The nanobody in this study covers a surface of strands, loops and the edge of a helix on the putative septation protein SpoVG from a Clostridiales bacterium. Hydrophobic side chains lie there alongside charged ones. All structures and binding effects are computed predictions, not measurements.

Target sequence: MVITDVKVRRINSDSKMKAVVSITIDDMFVVHDIKIIDGINGLFVAMPSRKIGDSDYRDIAHPINSETRSYLQEVIFKAYQEQIAADQEAAEQVDVADEAL

Starting nanobody: DVQLVESGGGLVNPGGSLRLSCAASGRTSGILIVGWFRQAPGKEREFVVAIYGDDETDDAVSLEGRFTISRDNAKNTVYLQINSLRPEDTAVYYCASTYLEDDGDDGQPEIEDYWGQGTLVTVSS

Predicted complex (target, then binder):
């Protein structure tokens, strides 16, 4: 299993829900609504879930072993940091252009 | 709201074992992670071990696997088994959890952290 694409969306560094992520597996299968959350032990990846009761949720897609879970987190966190860096560089380019006027 | 209550702390001899309990009450669904932390006198609170919604666990490497987390969903209780106790394990042990809150607005779900009051573990020298 290889993650072949990661799209990081809805980045909010001021919130405990830091981002919403989609992954593509083997260029064949997509998992949406993955979340990056800043919880009691720092950042972790929450898989998409559905509500099955008043306050009860169940993951609809998830890794079934620790090796796969670690791989998913590693790839997703790398993409998250890269997207933050890219957004920061774009903002700096706009600021520099404005100041040059 | 969620309440976390730790129990099972006390005085133990070196080399002994102890099991701590963390009972959750209130809203107990939507749990993303439950973990144990500890704070020794004069030190910063440190991570011990955690269990995720998929039953995966993560433990502090420096604790050499002496600390094991488990969960009983029927009782909404998480346990910390501490083995081969040493005097440096003396600390207040805290249970903590992160929840996904759906407040019914159909807006953004909220993430909430909850902490227990702590239970003291003392290992005699």
């Amino acid at each position: 299993m290889v993650i072949t694409d990661v799209k990081v969306r809805r980045i909010n560094s001021d919130s405990k829900m830091k981002a919403v992520v989609s992954i593509t597996i083997d260029d064949m299968f997509v998992v949406h609504d993955i979340k990056i959350i800043d919880g009691i032990n720092g950042l972790f990846v929450a898989m998409p879930s559905r509500k099955i009761g008043d306050s009860d949720y169940r993951d609809i897609a998830h890794p079934i072993n620790s090796e796969t879970r670690s791989y998913l987190q590693e790839v997703i966190f790398k993409a998250y940091q890269e997207q933050i860096a890219a957004d920061q560089e774009a903002a700096e380019q706009v600021d520099v252009a404005d100041e040059a006027l | 709201d969620v309440q976390l209550v730790e129990s099972g702390g006390g005085l133990v001899n070196p080399g002994g074992s102890l099991r701590l309990s963390c009972a959750a009450s209130g809203r107990t669904s939507g749990i993303l992670i439950v973990g144990w932390f500890r704070q020794a006198p004069g030190k910063e609170r440190e991570f011990v071990v955690a269990i995720y919604g998929d039953d995966e666990t993560d433990d502090a490497v420096s604790l050499e696997g002496r600390f094991t987390i488990s969960r009983d969903n029927a009782k909404n209780t998480v346990y910390l088994q501490i083995n081969s106790l040493r005097p440096e394990d003396t600390a207040v042990y805290y249970c903590a959890s992160t929840y996904l809150e759906d407040d019914g607005d159909d807006g953004q779900p909220e993430i909430e952290d909850y902490w227990g009051q702590g239970t003291l573990v003392t290992v005699s020298s």

Numbering is sequential along each chain, not an antibody scheme. Initially, the binder's Leu32, Ile33, Phe37, Ala96 and Thr98 gather around target Ile40 and Phe44. CDR2 meets target Arg69, while CDR3 reaches target Lys16, Met17, Lys51 and Tyr57. Each variant is compared with the baseline, the best design so far.

## Variant 1: CDR1, position 34

Val34Trp leaves predicted binding about the same. The valine only grazes target Ile40, and the tryptophan finds no steady partner, although binder Trp115 now rests against Ile40. The baseline stays.

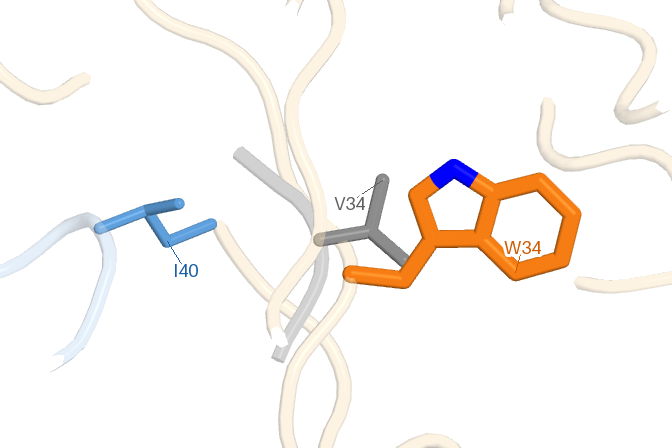
Val34Trp beside target Ile40, with the old side chain in gray, the new one in orange and target residues in blue. Each close-up shows one of several predicted models, with close polar atoms joined by dashes; only those that persist from model to model count as bonds in the text.

## Variant 2: CDR2, position 56

With Glu56Thr, the modelled interface improves greatly. Glutamate lies against target Arg69 alone, whereas threonine hydrogen-bonds to it and fits against Pro63, Ile64 and Asn65 too. The binder's Thr57 gains a backbone hydrogen bond to target Ser66, and its Asp54 reaches target His62, though it also nears the like-charged Asp59. The shorter side chain probably lets CDR2 settle closer. This becomes the baseline.

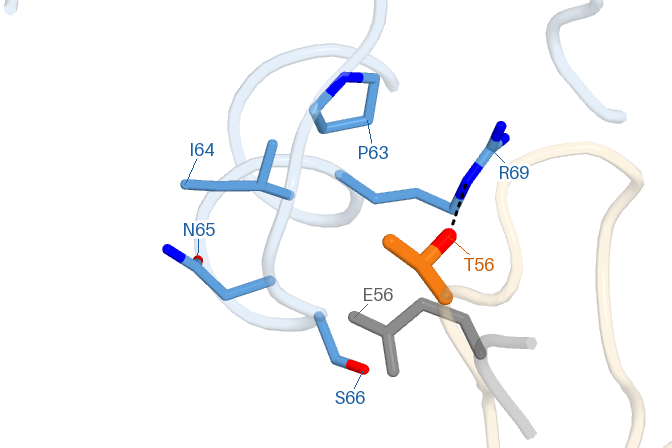
Glu56Thr with target Pro63, Ile64, Asn65, Ser66 and Arg69.

## Variant 3: CDR3, position 96

Ala96Pro is computed to be unfavorable and is dropped. Both residues contact target Ile40, and binder Ser29 even gains a hydrogen bond to the backbone of target Ser55. The contacts do not explain the loss, though proline may strain the base of CDR3.

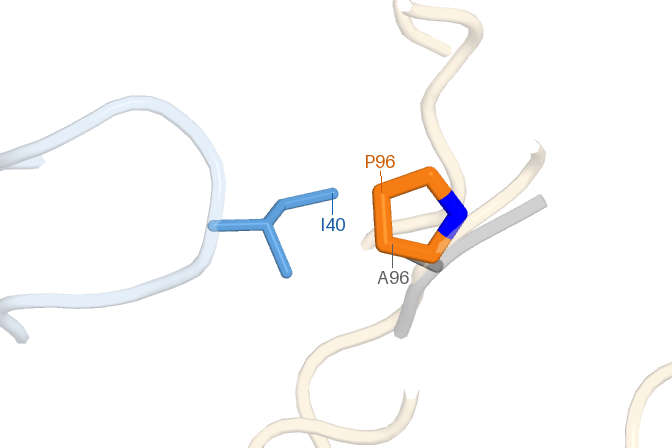
Ala96Pro next to target Ile40.

## Variant 4: CDR2, position 54

The Asp54Ser variant scores below the baseline. Aspartate forms a salt bridge with target Arg69 and touches His62 and Pro63. Serine instead lies against target Arg58 and Asp59, hydrogen-bonding to the latter's backbone, while binder Thr56 loses its Ile64 and Asn65 contacts and its bond to Arg69. The salt bridge seems worth the nearby repulsion from Asp59, so aspartate stays.

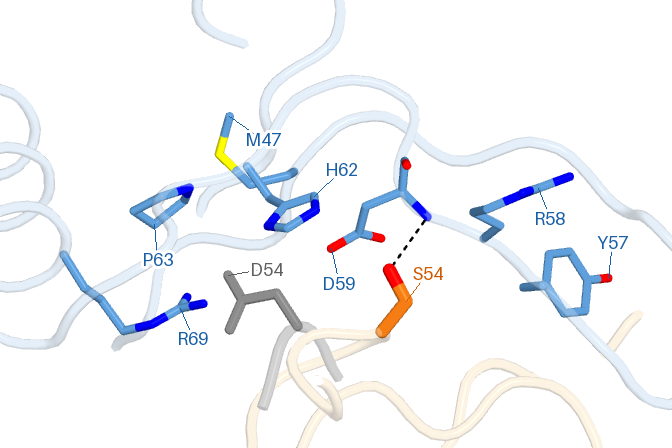
Asp54Ser among target Arg58, Asp59, His62, Pro63 and Arg69.

## Variant 5: CDR3, position 97

Ser97Leu has no clear predicted effect. Either residue merely brushes target Ile40, so the added hydrophobic bulk finds little to cover. Serine is kept.

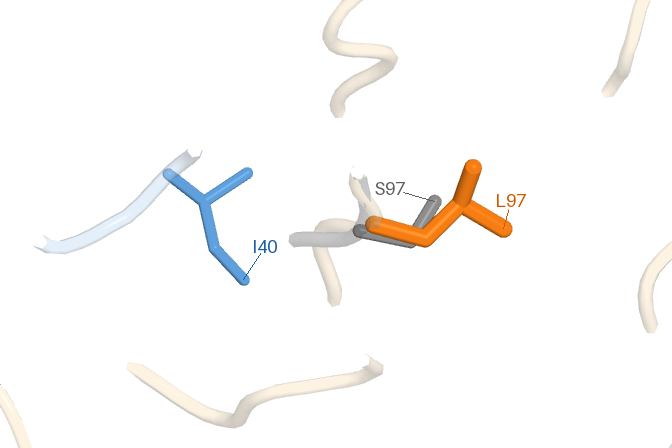
Ser97Leu near target Ile40.

## Variant 6: CDR2, position 56

Thr56Gln is expected to give a much weaker binder and is discarded. Glutamine touches only target Arg69, giving up the hydrogen bond to it and the fit against Pro63, Ile64 and Asn65. Binder Thr57 also loses its bonds to target Ser66. Neutral glutamine behaves like the original glutamate, suggesting that shape matters more than charge here.

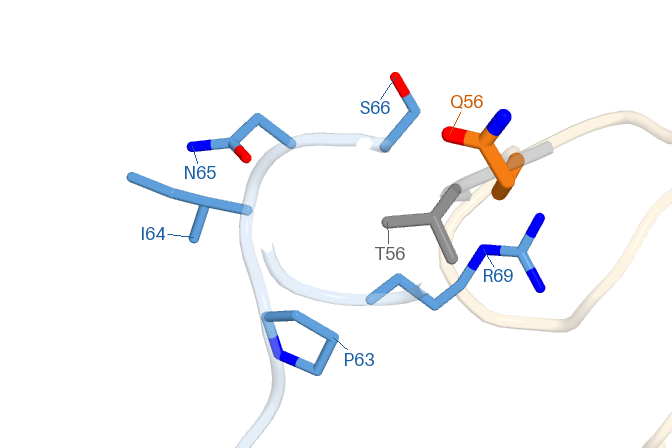
Thr56Gln with target Pro63 through Ser66 and Arg69.

## Variant 7: CDR1, position 35

Gly35Ala scores level with the baseline, which stands. The added methyl group leaves this position at the fringe of target Ile40, and a hydrogen bond from binder Ser29 to the target Ser55 backbone brings no evident benefit.

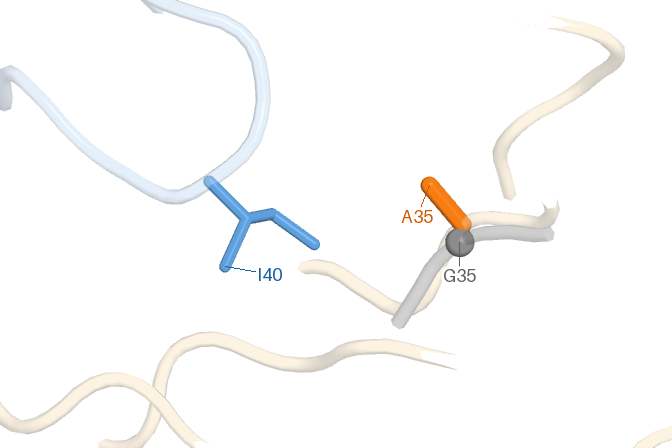
Gly35Ala near target Ile40.

## Variant 8: CDR3, position 98

For Thr98Ala, the predicted effect is negative. Threonine nestles against target Gly39 and Phe44 and hydrogen-bonds to the Ile40 backbone, while alanine hardly reaches Ile40. Losing both packing and a polar anchor likely outweighs gains elsewhere, such as a bond from binder Tyr52 to target Gln73. Threonine remains.

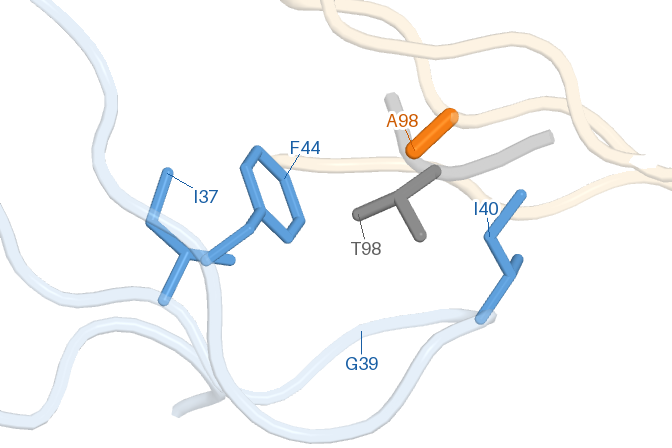
Thr98Ala with target Ile37, Gly39, Ile40 and Phe44.

## Variant 9: positions 58 and 102

Asp58Gln in CDR2 and Asp102Tyr in CDR3 are together computed to be favorable. Position 58 goes from no steady contact to light contact with target Asn41 and Gln73. Asp102 only skims target Tyr57 in the baseline, whereas tyrosine packs against it and hydrogen-bonds to target Ser49. Binder Tyr52 also bonds to target Gln73. Aromatic packing or the removal of two negative charges could help, but neither mutation is isolated. Both enter the baseline.

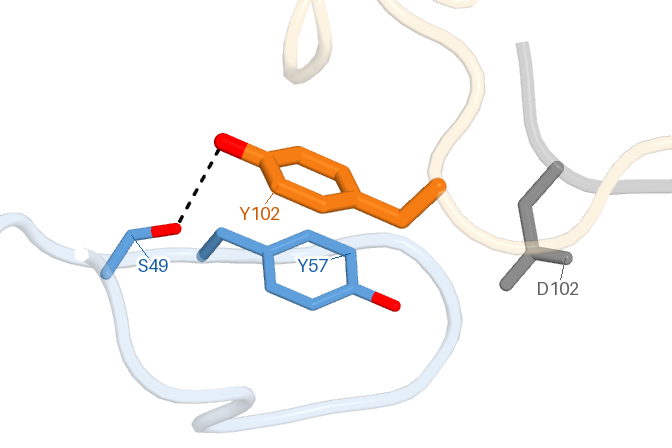
Asp102Tyr with target Ser49 and Tyr57.

## Variant 10: CDR2, position 52

The modelled interface deteriorates sharply with Tyr52Arg. Tyrosine lies against target Phe44 and Arg69 and hydrogen-bonds to Gln73; arginine keeps only faint contact with Phe44 and Gln73. It probably cannot replace the ring's flat surface, and its charge is a poor match for Arg69. Tyrosine is retained.

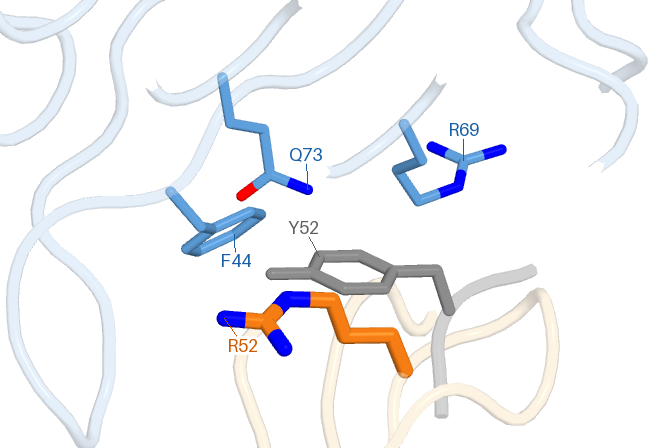
Tyr52Arg with target Phe44, Arg69 and Gln73.

## Variant 11: CDR2, position 53

Gly53Arg scores above the baseline and replaces it. Glycine has no steady contact, but arginine forms a salt bridge with target Asp59, plausibly also offsetting that residue's repulsion of binder Asp54. The binder's Leu32, Leu100 and Glu101 pick up target Ala46, Met17 and Tyr57, respectively, while its Tyr102 leaves Ser49 and Tyr57.

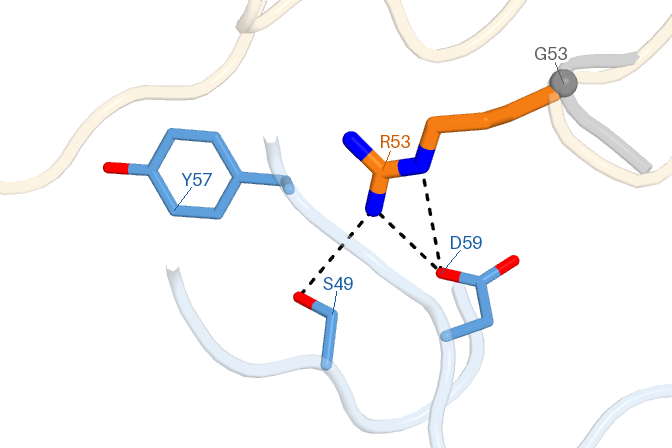
Gly53Arg with target Ser49, Tyr57 and Asp59.

## Variant 12: CDR1, position 33

Ile33Phe has a strongly negative predicted effect and is not kept. Both side chains contact target Ile40 and Phe44, but binder Tyr52 loses its bond to target Gln73 and binder Asp113 leaves target Gly39. The larger ring may push its neighbors out of place.

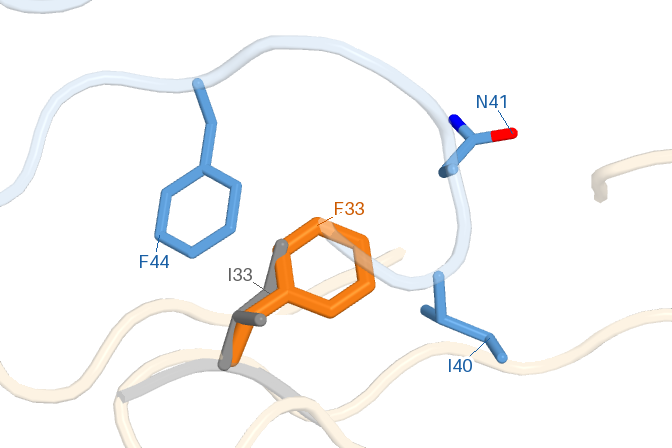
Ile33Phe against target Ile40, Asn41 and Phe44.

## Variant 13: CDR3, positions 96 and 98

Combining Ala96Pro with Thr98Asp scores far below the baseline, and neither is adopted. Proline still meets target Ile40, and aspartate preserves threonine's contacts, including the backbone hydrogen bond. However, binder Leu100, Glu101 and Asp113 lose their packing on target Met17, Tyr57 and Gly39. Burying a carboxylate beside hydrophobic residues may be costly, but proline was already unfavorable alone, so the aspartate's share is uncertain.

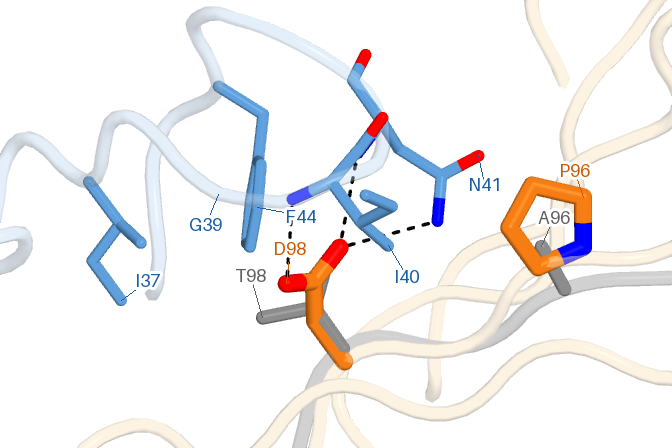
Ala96Pro and Thr98Asp with target Gly39, Ile40 and Phe44.

## Variant 14: CDR2, position 56

Thr56Phe is computed to be highly unfavorable. The ring touches target Ser66 and Arg69 but loses Pro63, Ile64, Asn65 and the hydrogen bond to Arg69. Binder Thr57 loses its backbone bond to Ser66 as well. Like glutamate and glutamine, phenylalanine appears too large for this niche, so threonine stays.

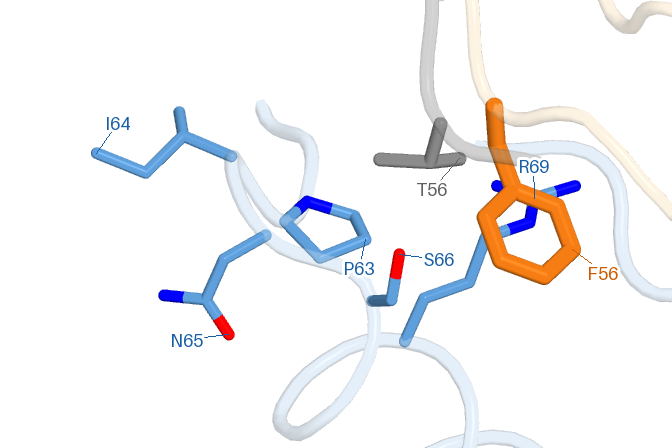
Thr56Phe with target Pro63 through Ser66 and Arg69.

## Variant 15: CDR3, position 113

Predicted binding is essentially unchanged by Asp113Ser, and the baseline holds. Serine gives up a salt bridge with target Lys16 and most of the contact with Gly39 and Ile40. That bridge apparently adds little, perhaps because water competes for it.

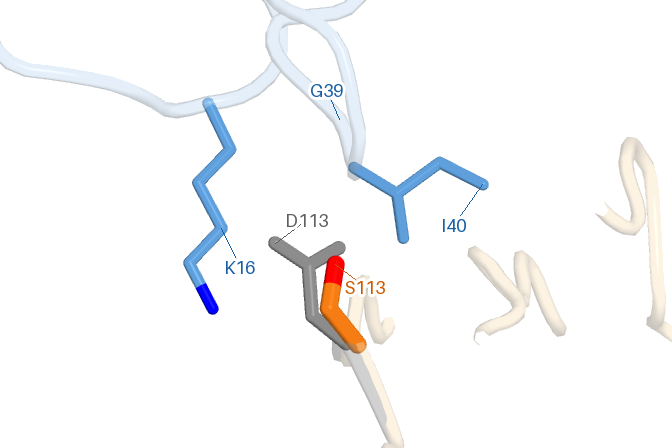
Asp113Ser with target Lys16, Gly39 and Ile40.

## Variant 16: positions 53 and 101

Arg53Tyr in CDR2 with Glu101Arg in CDR3 is expected to be a far weaker binder. Tyrosine trades the salt bridge with target Asp59 for packing and hydrogen bonds to Asp59 and the Met47 backbone. Arg101 loses glutamate's salt bridge with target Lys51 and its contact with Tyr57. Binder Tyr52 also leaves target Arg69 and Gln73. Losing two charge pairs is a plausible cause, though the mutations cannot be judged separately. Both are dropped.

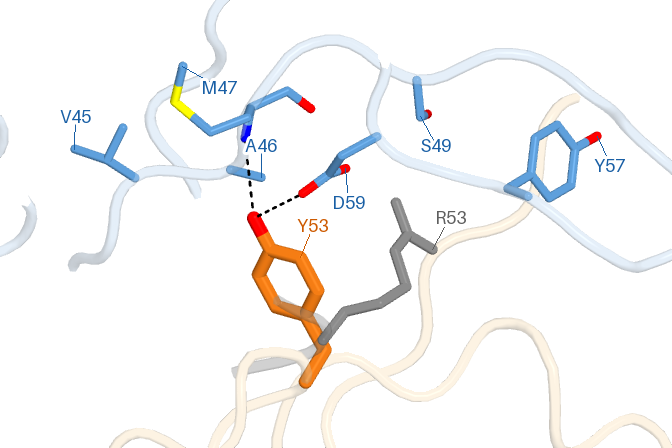
Arg53Tyr with target Met47, Ser49, Tyr57 and Asp59.

## Variant 17: CDR3, position 102

Tyr102Gly is computed to be roughly neutral. In this baseline the tyrosine packs against and hydrogen-bonds to target Lys35, while glycine just grazes target Tyr57. The backbone of binder Asp103 takes over a bond to Lys35, which may compensate. The ring seems dispensable here, but the baseline is unchanged.

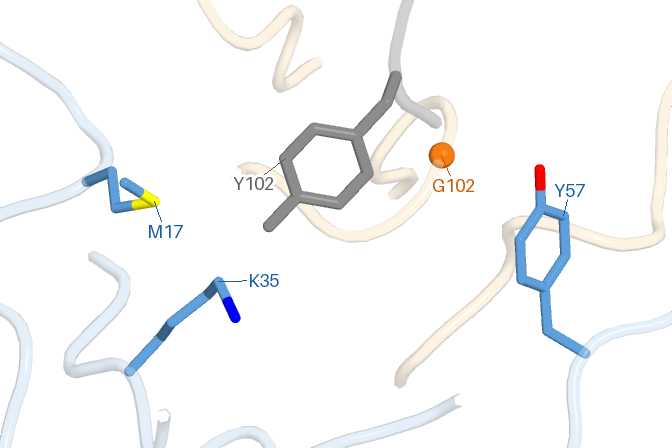
Tyr102Gly with target Met17, Lys35 and Tyr57.

## The resulting design

The best design is variant 11, carrying Gly53Arg, Glu56Thr, Asp58Gln and Asp102Tyr. It is predicted to bind far better than the start, with a confidently modelled interface.

Final sequence: DVQLVESGGGLVNPGGSLRLSCAASGRTSGILIVGWFRQAPGKEREFVVAIYRDDTTQDAVSLEGRFTISRDNAKNTVYLQINSLRPEDTAVYYCASTYLEYDGDDGQPEIEDYWGQGTLVTVSS

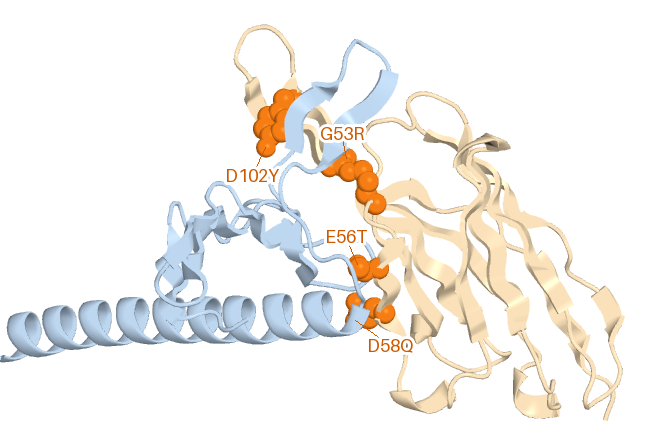
The final complex, with the target in pale blue, the binder in pale orange and side chains that differ from the start as orange spheres.

## What this target wants

Around target Ile40 and Phe44, the predictions favor closely fitted binder residues: isoleucine at 33, alanine at 96, threonine at 98 for packing and a backbone hydrogen bond, and tyrosine at 52 extending to target Arg69 and Gln73. Along target Pro63 to Arg69, they favor a small, hydrogen-bonding threonine at binder position 56. Complementary charges are preferred nearby, with binder Arg53 facing target Asp59 and binder Asp54 facing target Arg69. Binder Glu101 opposite target Lys51 may also help, though it is never tested alone.

The predictions argue against long or bulky residues at binder position 56, phenylalanine at 33, arginine at 52, proline at 96, and trimming 54 or 98. Added bulk at 34, 35 or 97 brings no computed gain, and smaller residues at 102 or 113 cost little.